Interviewer: The target, a YdhG-like domain-containing protein from Dactylosporangium, is: MTGDGEPSGFEELLAEHCASIGALTRHLREVILAARPDLTERVYRGWPGLGFHHPSRGCIAAVYPARDHVSVGFEHGADLPDPHGLLEGTGRRLRYLRFKPDDSAPTHEHLIEYLALATA

The starting nanobody, numbered sequentially along its chain, is: QVQLQESGGGLVQAGGSLRLSCAASGITFPKNWRAWYRQTPGKQRERIAIIYWTGYTQYVDSVKGRFTISRDDAKNTMYLQMNSLIPEDTAVYYCNLEILNGLDVEEFWGRGTQVTVSS

In silico complex, binder last:
Amino acid sequence: MTGDGEPSGFEELLAEHCASIGALTRHLREVILAARPDLTERVYRGWPGLGFHHPSRGCIAAVYPARDHVSVGFEHGADLPDPHGLLEGTGRRLRYLRFKPDDSAPTHEHLIEYLALATA
Amino acid sequence: QVQLQESGGGLVQAGGSLRLSCAASGITFPKNWRAWYRQTPGKQRERIAIIYWTGYTQYVDSVKGRFTISRDDAKNTMYLQMNSLIPEDTAVYYCNLEILNGLDVEEFWGRGTQVTVSS
Repeated sequence: MTGDGEPSGFEELLAEHCASIGALTRHLREVILAARPDLTERVYRGWPGLGFHHPSRGCIAAVYPARDHVSVGFEHGADLPDPHGLLEGTGRRLRYLRFKPDDSAPTHEHLIEYLALATA
Repeated sequence: QVQLQESGGGLVQAGGSLRLSCAASGITFPKNWRAWYRQTPGKQRERIAIIYWTGYTQYVDSVKGRFTISRDDAKNTMYLQMNSLIPEDTAVYYCNLEILNGLDVEEFWGRGTQVTVSS
């Protein structure tokens, strides 16, 4: 464990991004952990991101920082209800919420709602 | 059991400044976020600033650069520093606290404090 309870490799993940993306990524991580303290974290090397895993249900959500936004992906997102029309993606399974530092939506409340849907 | 009390409102000339305070009592859960809302007669309350337990903040465009939200967890108090006030900032300002407990969110409100900006 490195740096204030952050997973190994997380600092390196954020080092490639600007301060506002780093701050947003840390914030979204904290919201997910507060809502789902039962999940464990894994830093991904192939598609750089931070996965949140349940021991029996696998990946519940993952946070993917990008140049100007941070996505929160749901591995089986195509099966989720989308009550606010906020899910993006055209692939077979993956859907995501896209967060930008200056945008008013999605909100952290939206994130909590979609996390609840993903675990139902 | 959670109680919120705003203070620091009043009358101020355009271009002036005010600092609002919101004291909280009865908080027992550390993962909380706090916000300032404002409301003019006949309109819905608008969230204008929010601060999370992480220190992350968000503002609506109409107040960015003029208003600053902050928190002092040792005093269980949140603040809104309002600079460069304009008559359009005239409203009742409400303190809001939300507590995250797992996937459940519990919400609390203060009574509100009037801010009046004269031209």

Where do they meet?

Designer: Mostly on target helices. The binder's CDR2 covers the stretch from Ala23 to Ala34 and reaches His108, while CDR3 lies against Ala34, Ala35, Ile112 and Ala116. All structures and effects here come from comparing computer predictions, with nothing measured.

Interviewer: Binder Lys31 grazes target Glu30 and Ala34, while binder Tyr52 contacts target His27 and His108, hydrogen-bonding to the latter. Is K31R+Y52R predicted to strengthen or weaken binding?

Designer: To weaken it greatly, with no reliable pose. Losing the ring between the histidines may be responsible, but the mutations aren't separated.

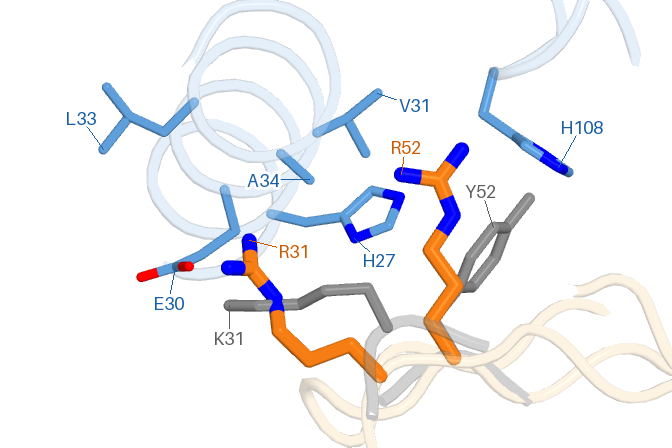
K31R+Y52R overlaid on the parent's pose near target His27, Glu30, Ala34 and His108, with old side chains gray, new ones orange and target residues blue. In every panel, a dashed line is a polar contact in that particular model; the text follows the consensus of the predictions, so the two can differ.

Interviewer: Binder Val105 only brushes target Ile112. Is V105I a help, a hindrance or neither?

Designer: A predicted help, so it enters the parent sequence. Isoleucine packs against target Glu109 and Ile112, its extra carbon probably closing a gap.

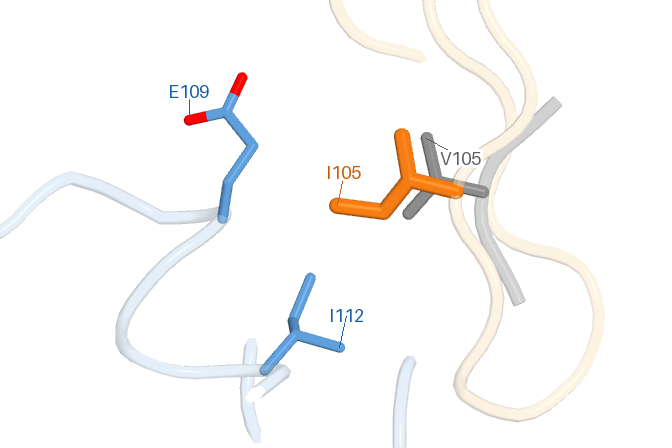
V105I beside target Glu109 and Ile112.

Interviewer: Binder Leu103 rests on target Ala35 and Ala116. Does L103I weaken binding?

Designer: Yes, in the prediction. Isoleucine keeps only Ala116, perhaps because branching nearer the backbone shortens its reach.

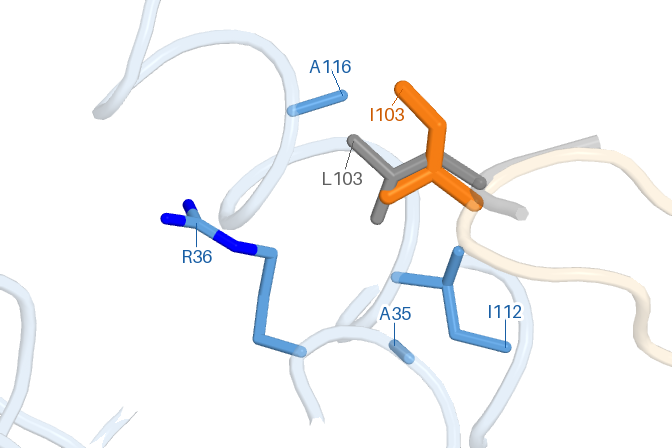
L103I near target Ala35 and Ala116.

Interviewer: Assume Y52N alone replaces the binder's tyrosine at target His27 and His108. Is binding predicted to drop?

Designer: Yes, sharply, and the pose becomes uncertain. Asparagine can hydrogen-bond, but is probably too short to bridge the histidines.

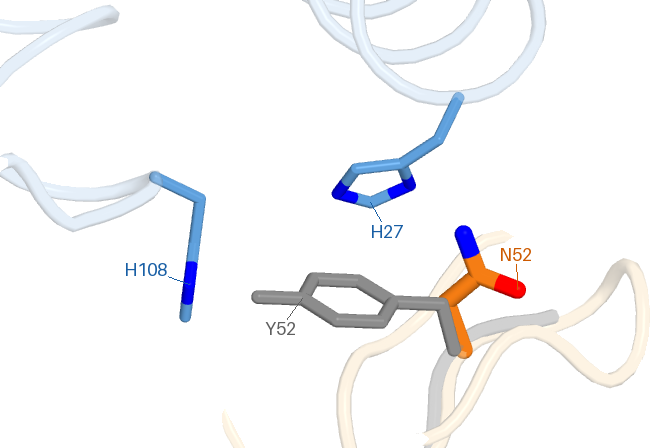
Y52N overlaid on the parent's pose at target His27 and His108.

Interviewer: Binder Leu100 sits against target Ala34, Ala35 and Ile112. Is the L100A design going to bind worse?

Designer: Yes, it's predicted to. Alanine makes no lasting contact, presumably leaving that hydrophobic patch uncovered.

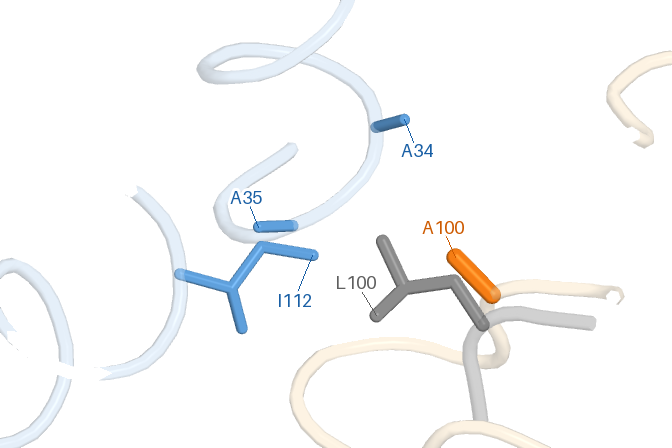
L100A facing target Ala34, Ala35 and Ile112.

Interviewer: Binder Leu103 touches target Ala35 and Ala116, and binder Ile105 touches target Glu109 and Ile112. Does L103F+I105W hold the target more firmly than the parent sequence?

Designer: No, less firmly in the model. Phenylalanine adds target Arg36 and Leu115, and tryptophan keeps both partners, so the contacts don't explain the loss.

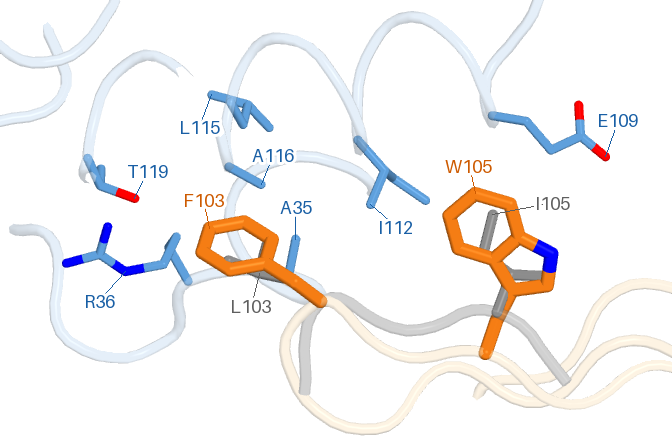
L103F+I105W among target Ala35, Arg36, Glu109, Ile112, Leu115 and Ala116.

Interviewer: Binder Tyr56 covers target Ala23, Leu24 and His27. Is Y56Q+L103M, which also replaces the leucine on target Ala35 and Ala116, predicted to strengthen or weaken binding?

Designer: To weaken it severely, without a dependable pose. Glutamine lacks tyrosine's broad packing face, though methionine may share the blame.

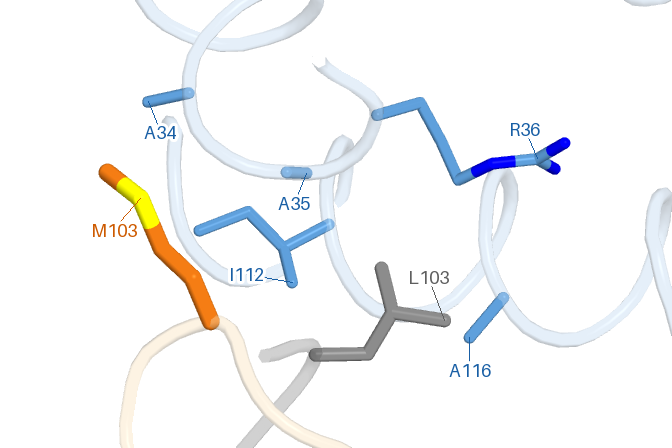
L103M near target Ala35 and Ala116.

Interviewer: What's your verdict on I105F, replacing the binder's isoleucine against target Glu109 and Ile112?

Designer: A predicted hindrance. The ring keeps both contacts, while binder Tyr56 loses target Ala23. The binder may shift, but the cause is unclear.

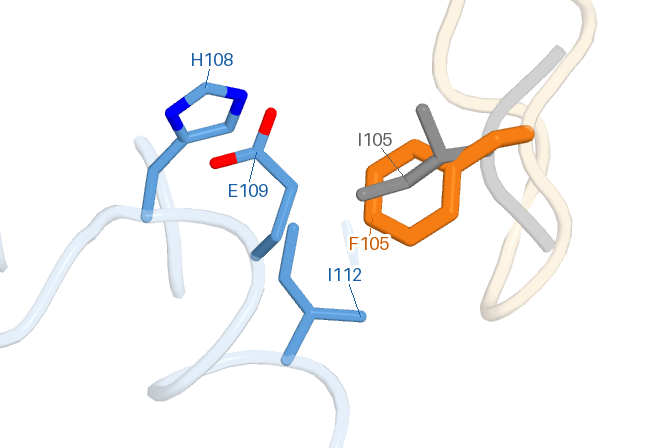
I105F beside target His108, Glu109 and Ile112.

Interviewer: Y56R+L103V changes the binder residues on target Ala23, Leu24 and His27, and on target Ala35 and Ala116. Does it weaken binding?

Designer: Yes, heavily in the prediction, and no convincing pose emerges. Arginine may suit that partly nonpolar surface poorly, and valine may fall short; either could matter.

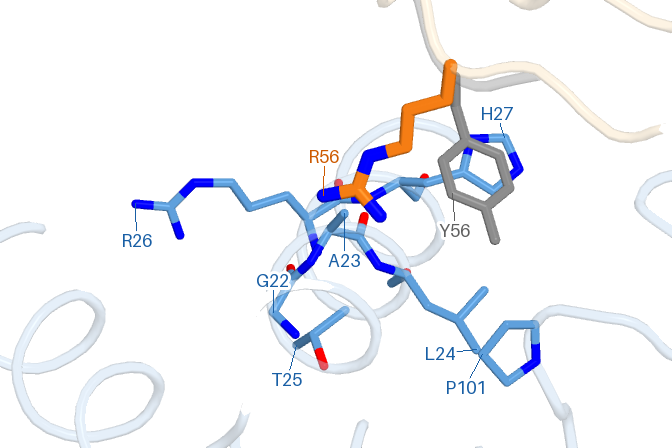
Y56R overlaid on the parent's pose near target Ala23, Leu24 and His27.

Interviewer: Assume Y52V puts valine where the binder's tyrosine meets target His27 and His108. Is binding predicted to drop?

Designer: Yes, steeply, with no settled pose. A small hydrophobic group apparently can't replace the ring and its hydrogen bond.

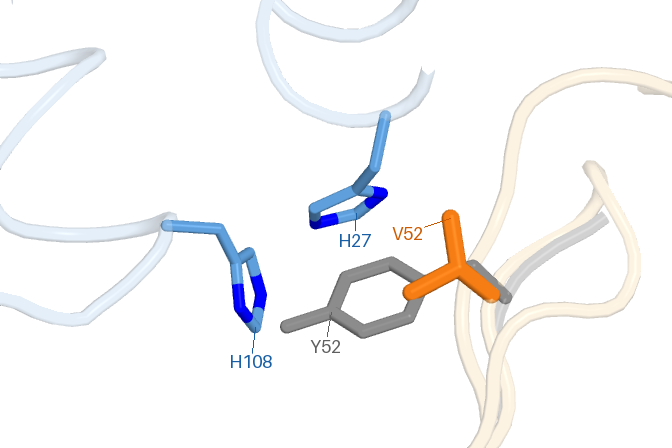
Y52V overlaid on the parent's pose at target His27 and His108.

Interviewer: Will I105Y, at the binder's contact with target Glu109 and Ile112, bind worse?

Designer: No, predicted binding is about equal, and isoleucine stays. Tyrosine adds target His108, and target Glu30 gains a salt bridge from binder Lys31 and a hydrogen bond from binder Trp53. Binder Tyr56 loses target Ala23, as with phenylalanine, but here the gains may compensate.

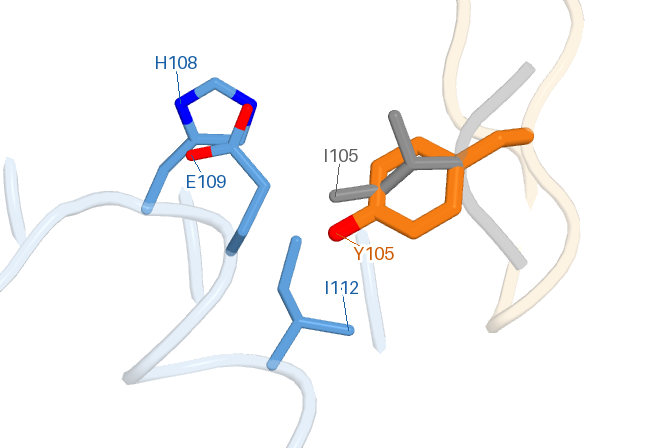
I105Y beside target His108, Glu109 and Ile112.

Interviewer: Does Y52Q, replacing the binder's ring at target His27 and His108, give a firmer hold?

Designer: No, a far looser one is predicted, with the pose unresolved. Glutamine reaches further than asparagine, yet every replacement so far lacks an aromatic ring, which may be what the histidines need.

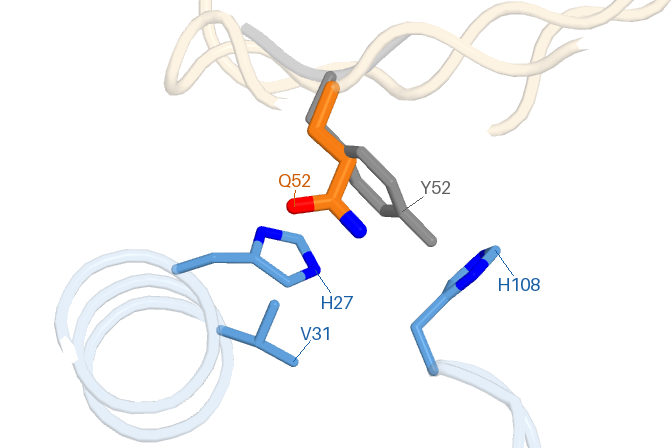
Y52Q overlaid on the parent's pose near target His27, Val31 and His108.

Interviewer: Binder Thr57 has no consistent target contact, and binder Glu98 lies near target Glu109. Is T57I+E98L predicted to strengthen or weaken binding?

Designer: To strengthen it, and both join the parent sequence. Ile57 still makes no steady contact, and Leu98 just grazes target Glu109. Binder Thr54, Tyr56 and Leu103 gain target His27, His108 and Leu115 respectively, while binder Trp33 stops packing on target His108 and binder Leu100 leaves target Ala35. Relieving repulsion between the glutamates is plausible, though neither mutation is tested alone.

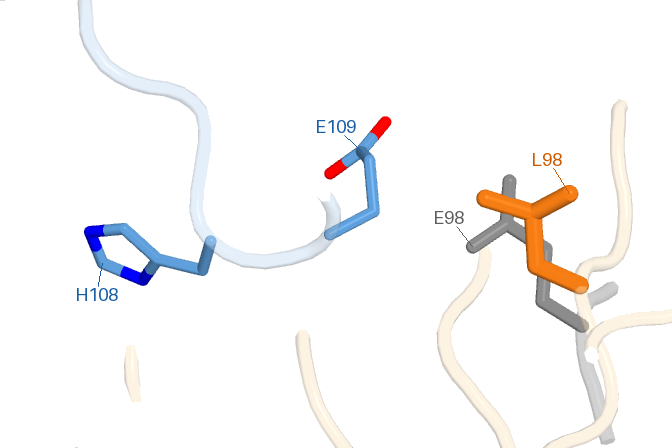
E98L near target His108 and Glu109.

Interviewer: Binder Tyr56 now spans target Ala23, Leu24, His27 and His108, and binder Ile105 still meets target Glu109 and Ile112. Does Y56P+I105L help or hinder?

Designer: It's predicted to hinder badly, leaving no trustworthy pose. Proline removes the aromatic face and may distort CDR2, but leucine's share is unknown.

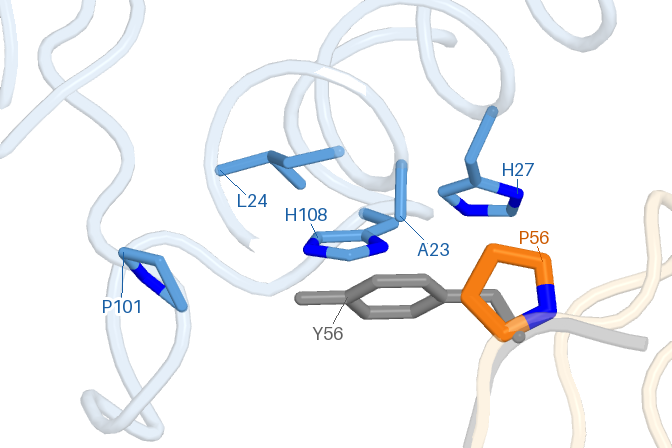
Y56P overlaid on the parent's pose near target Ala23, Leu24, His27 and His108.

Interviewer: Binder Leu103 now touches target Arg36, Leu115 and Ala116. Does L103I weaken binding in this setting?

Designer: Yes, the prediction worsens again. Isoleucine trades target Leu115 for Ala35, although binder Trp33 gains a hydrogen bond to target Glu109 and binder Leu100 regains target Ala35. Leucine's shape seems to fit better in both settings.

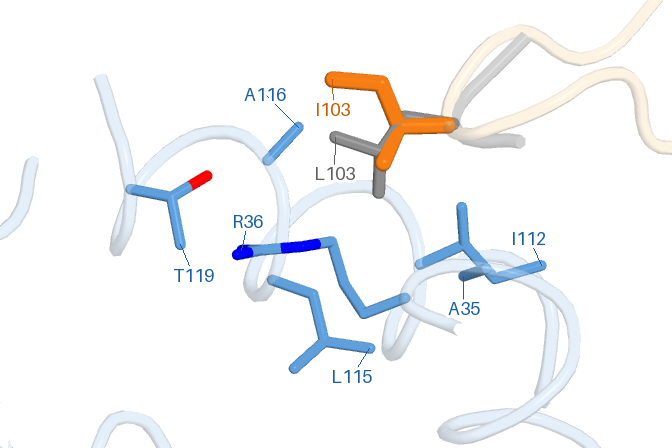
L103I among target Ala35, Arg36, Leu115 and Ala116.

Interviewer: Binder Gly102 hardly reaches target Ala34 and Ala35. With G102L, is binding predicted to drop?

Designer: No, to stay about level, so glycine remains. Leucine meets target Pro37, and binder Tyr56 and Gln58 hydrogen-bond to the backbone of target Pro101, without evident benefit.

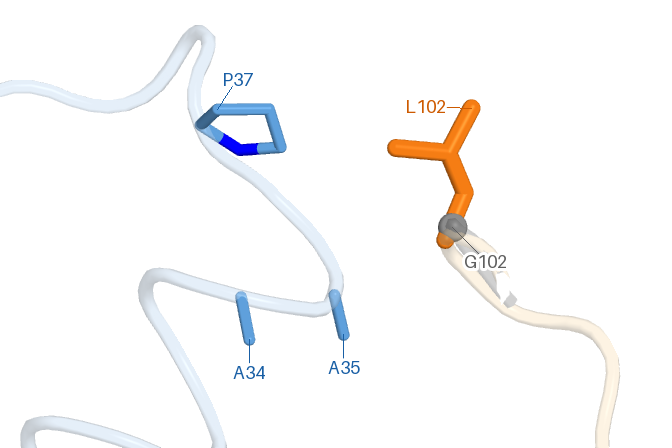
G102L near target Ala34, Ala35 and Pro37.

Interviewer: Binder Lys31 now packs against target Ala34. Is K31Y going to bind worse?

Designer: No, it's predicted to bind better and joins the parent sequence. Tyrosine keeps Ala34, binder Gln58 hydrogen-bonds to the backbone of target Pro101, and binder Leu100 regains target Ala35. A ring may cover alanine better than flexible, charged lysine does.

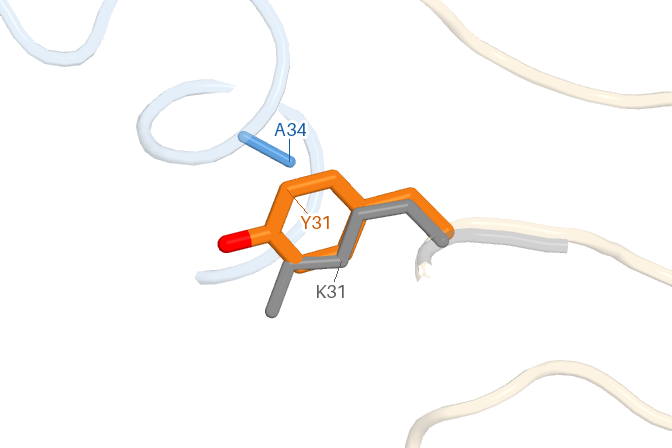
K31Y against target Ala34.

Interviewer: Binder Leu100 again touches target Ala34, Ala35 and Ile112. Does L100K hold the target more firmly?

Designer: No, much less firmly in the model, with no credible pose. Burying a charge on this nonpolar patch is probably costlier than leaving it bare with alanine.

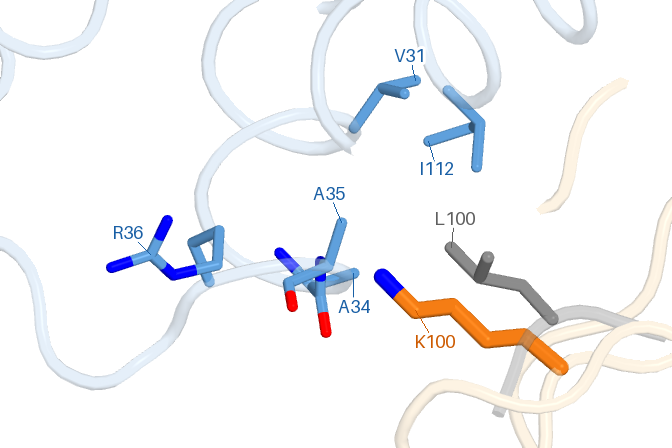
L100K overlaid on the parent's pose near target Ala34, Ala35 and Ile112.

Interviewer: Which design comes out best overall?

Designer: K31Y+T57I+E98L+V105I, with a confidently modelled interface and far better predicted binding than the start: QVQLQESGGGLVQAGGSLRLSCAASGITFPYNWRAWYRQTPGKQRERIAIIYWTGYIQYVDSVKGRFTISRDDAKNTMYLQMNSLIPEDTAVYYCNLLILNGLDIEEFWGRGTQVTVSS

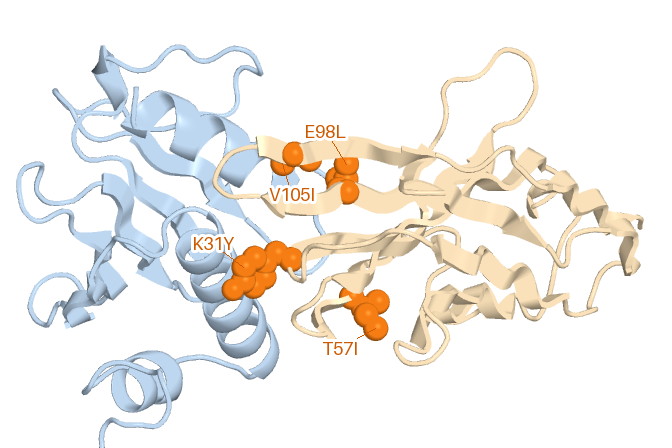
The final complex, with the target pale blue, the binder pale orange and side chains that differ from the start as orange spheres.

Interviewer: What does this target want from a binder?

Designer: The predictions favor tyrosine at binder position 52, against target His27 and His108, and probably at 56, over target Ala23 and Leu24, though that position only changes alongside others. They favor hydrophobic CDR3 side chains of particular shapes: Leu100 on target Ala34, Ala35 and Ile112, Leu103 on target Leu115 and Ala116, and isoleucine at 105 on target Glu109 and Ile112, where tyrosine does about as well. Binder Tyr31 suits target Ala34.

Target Glu109 forms a modelled salt bridge with binder Arg47 and seems to prefer an uncharged neighbor to glutamate at binder position 98. The predictions argue against losing either of those CDR2 tyrosines, shrinking or charging binder Leu100, swapping binder Leu103 for isoleucine, or assuming that more contacts mean a better fit.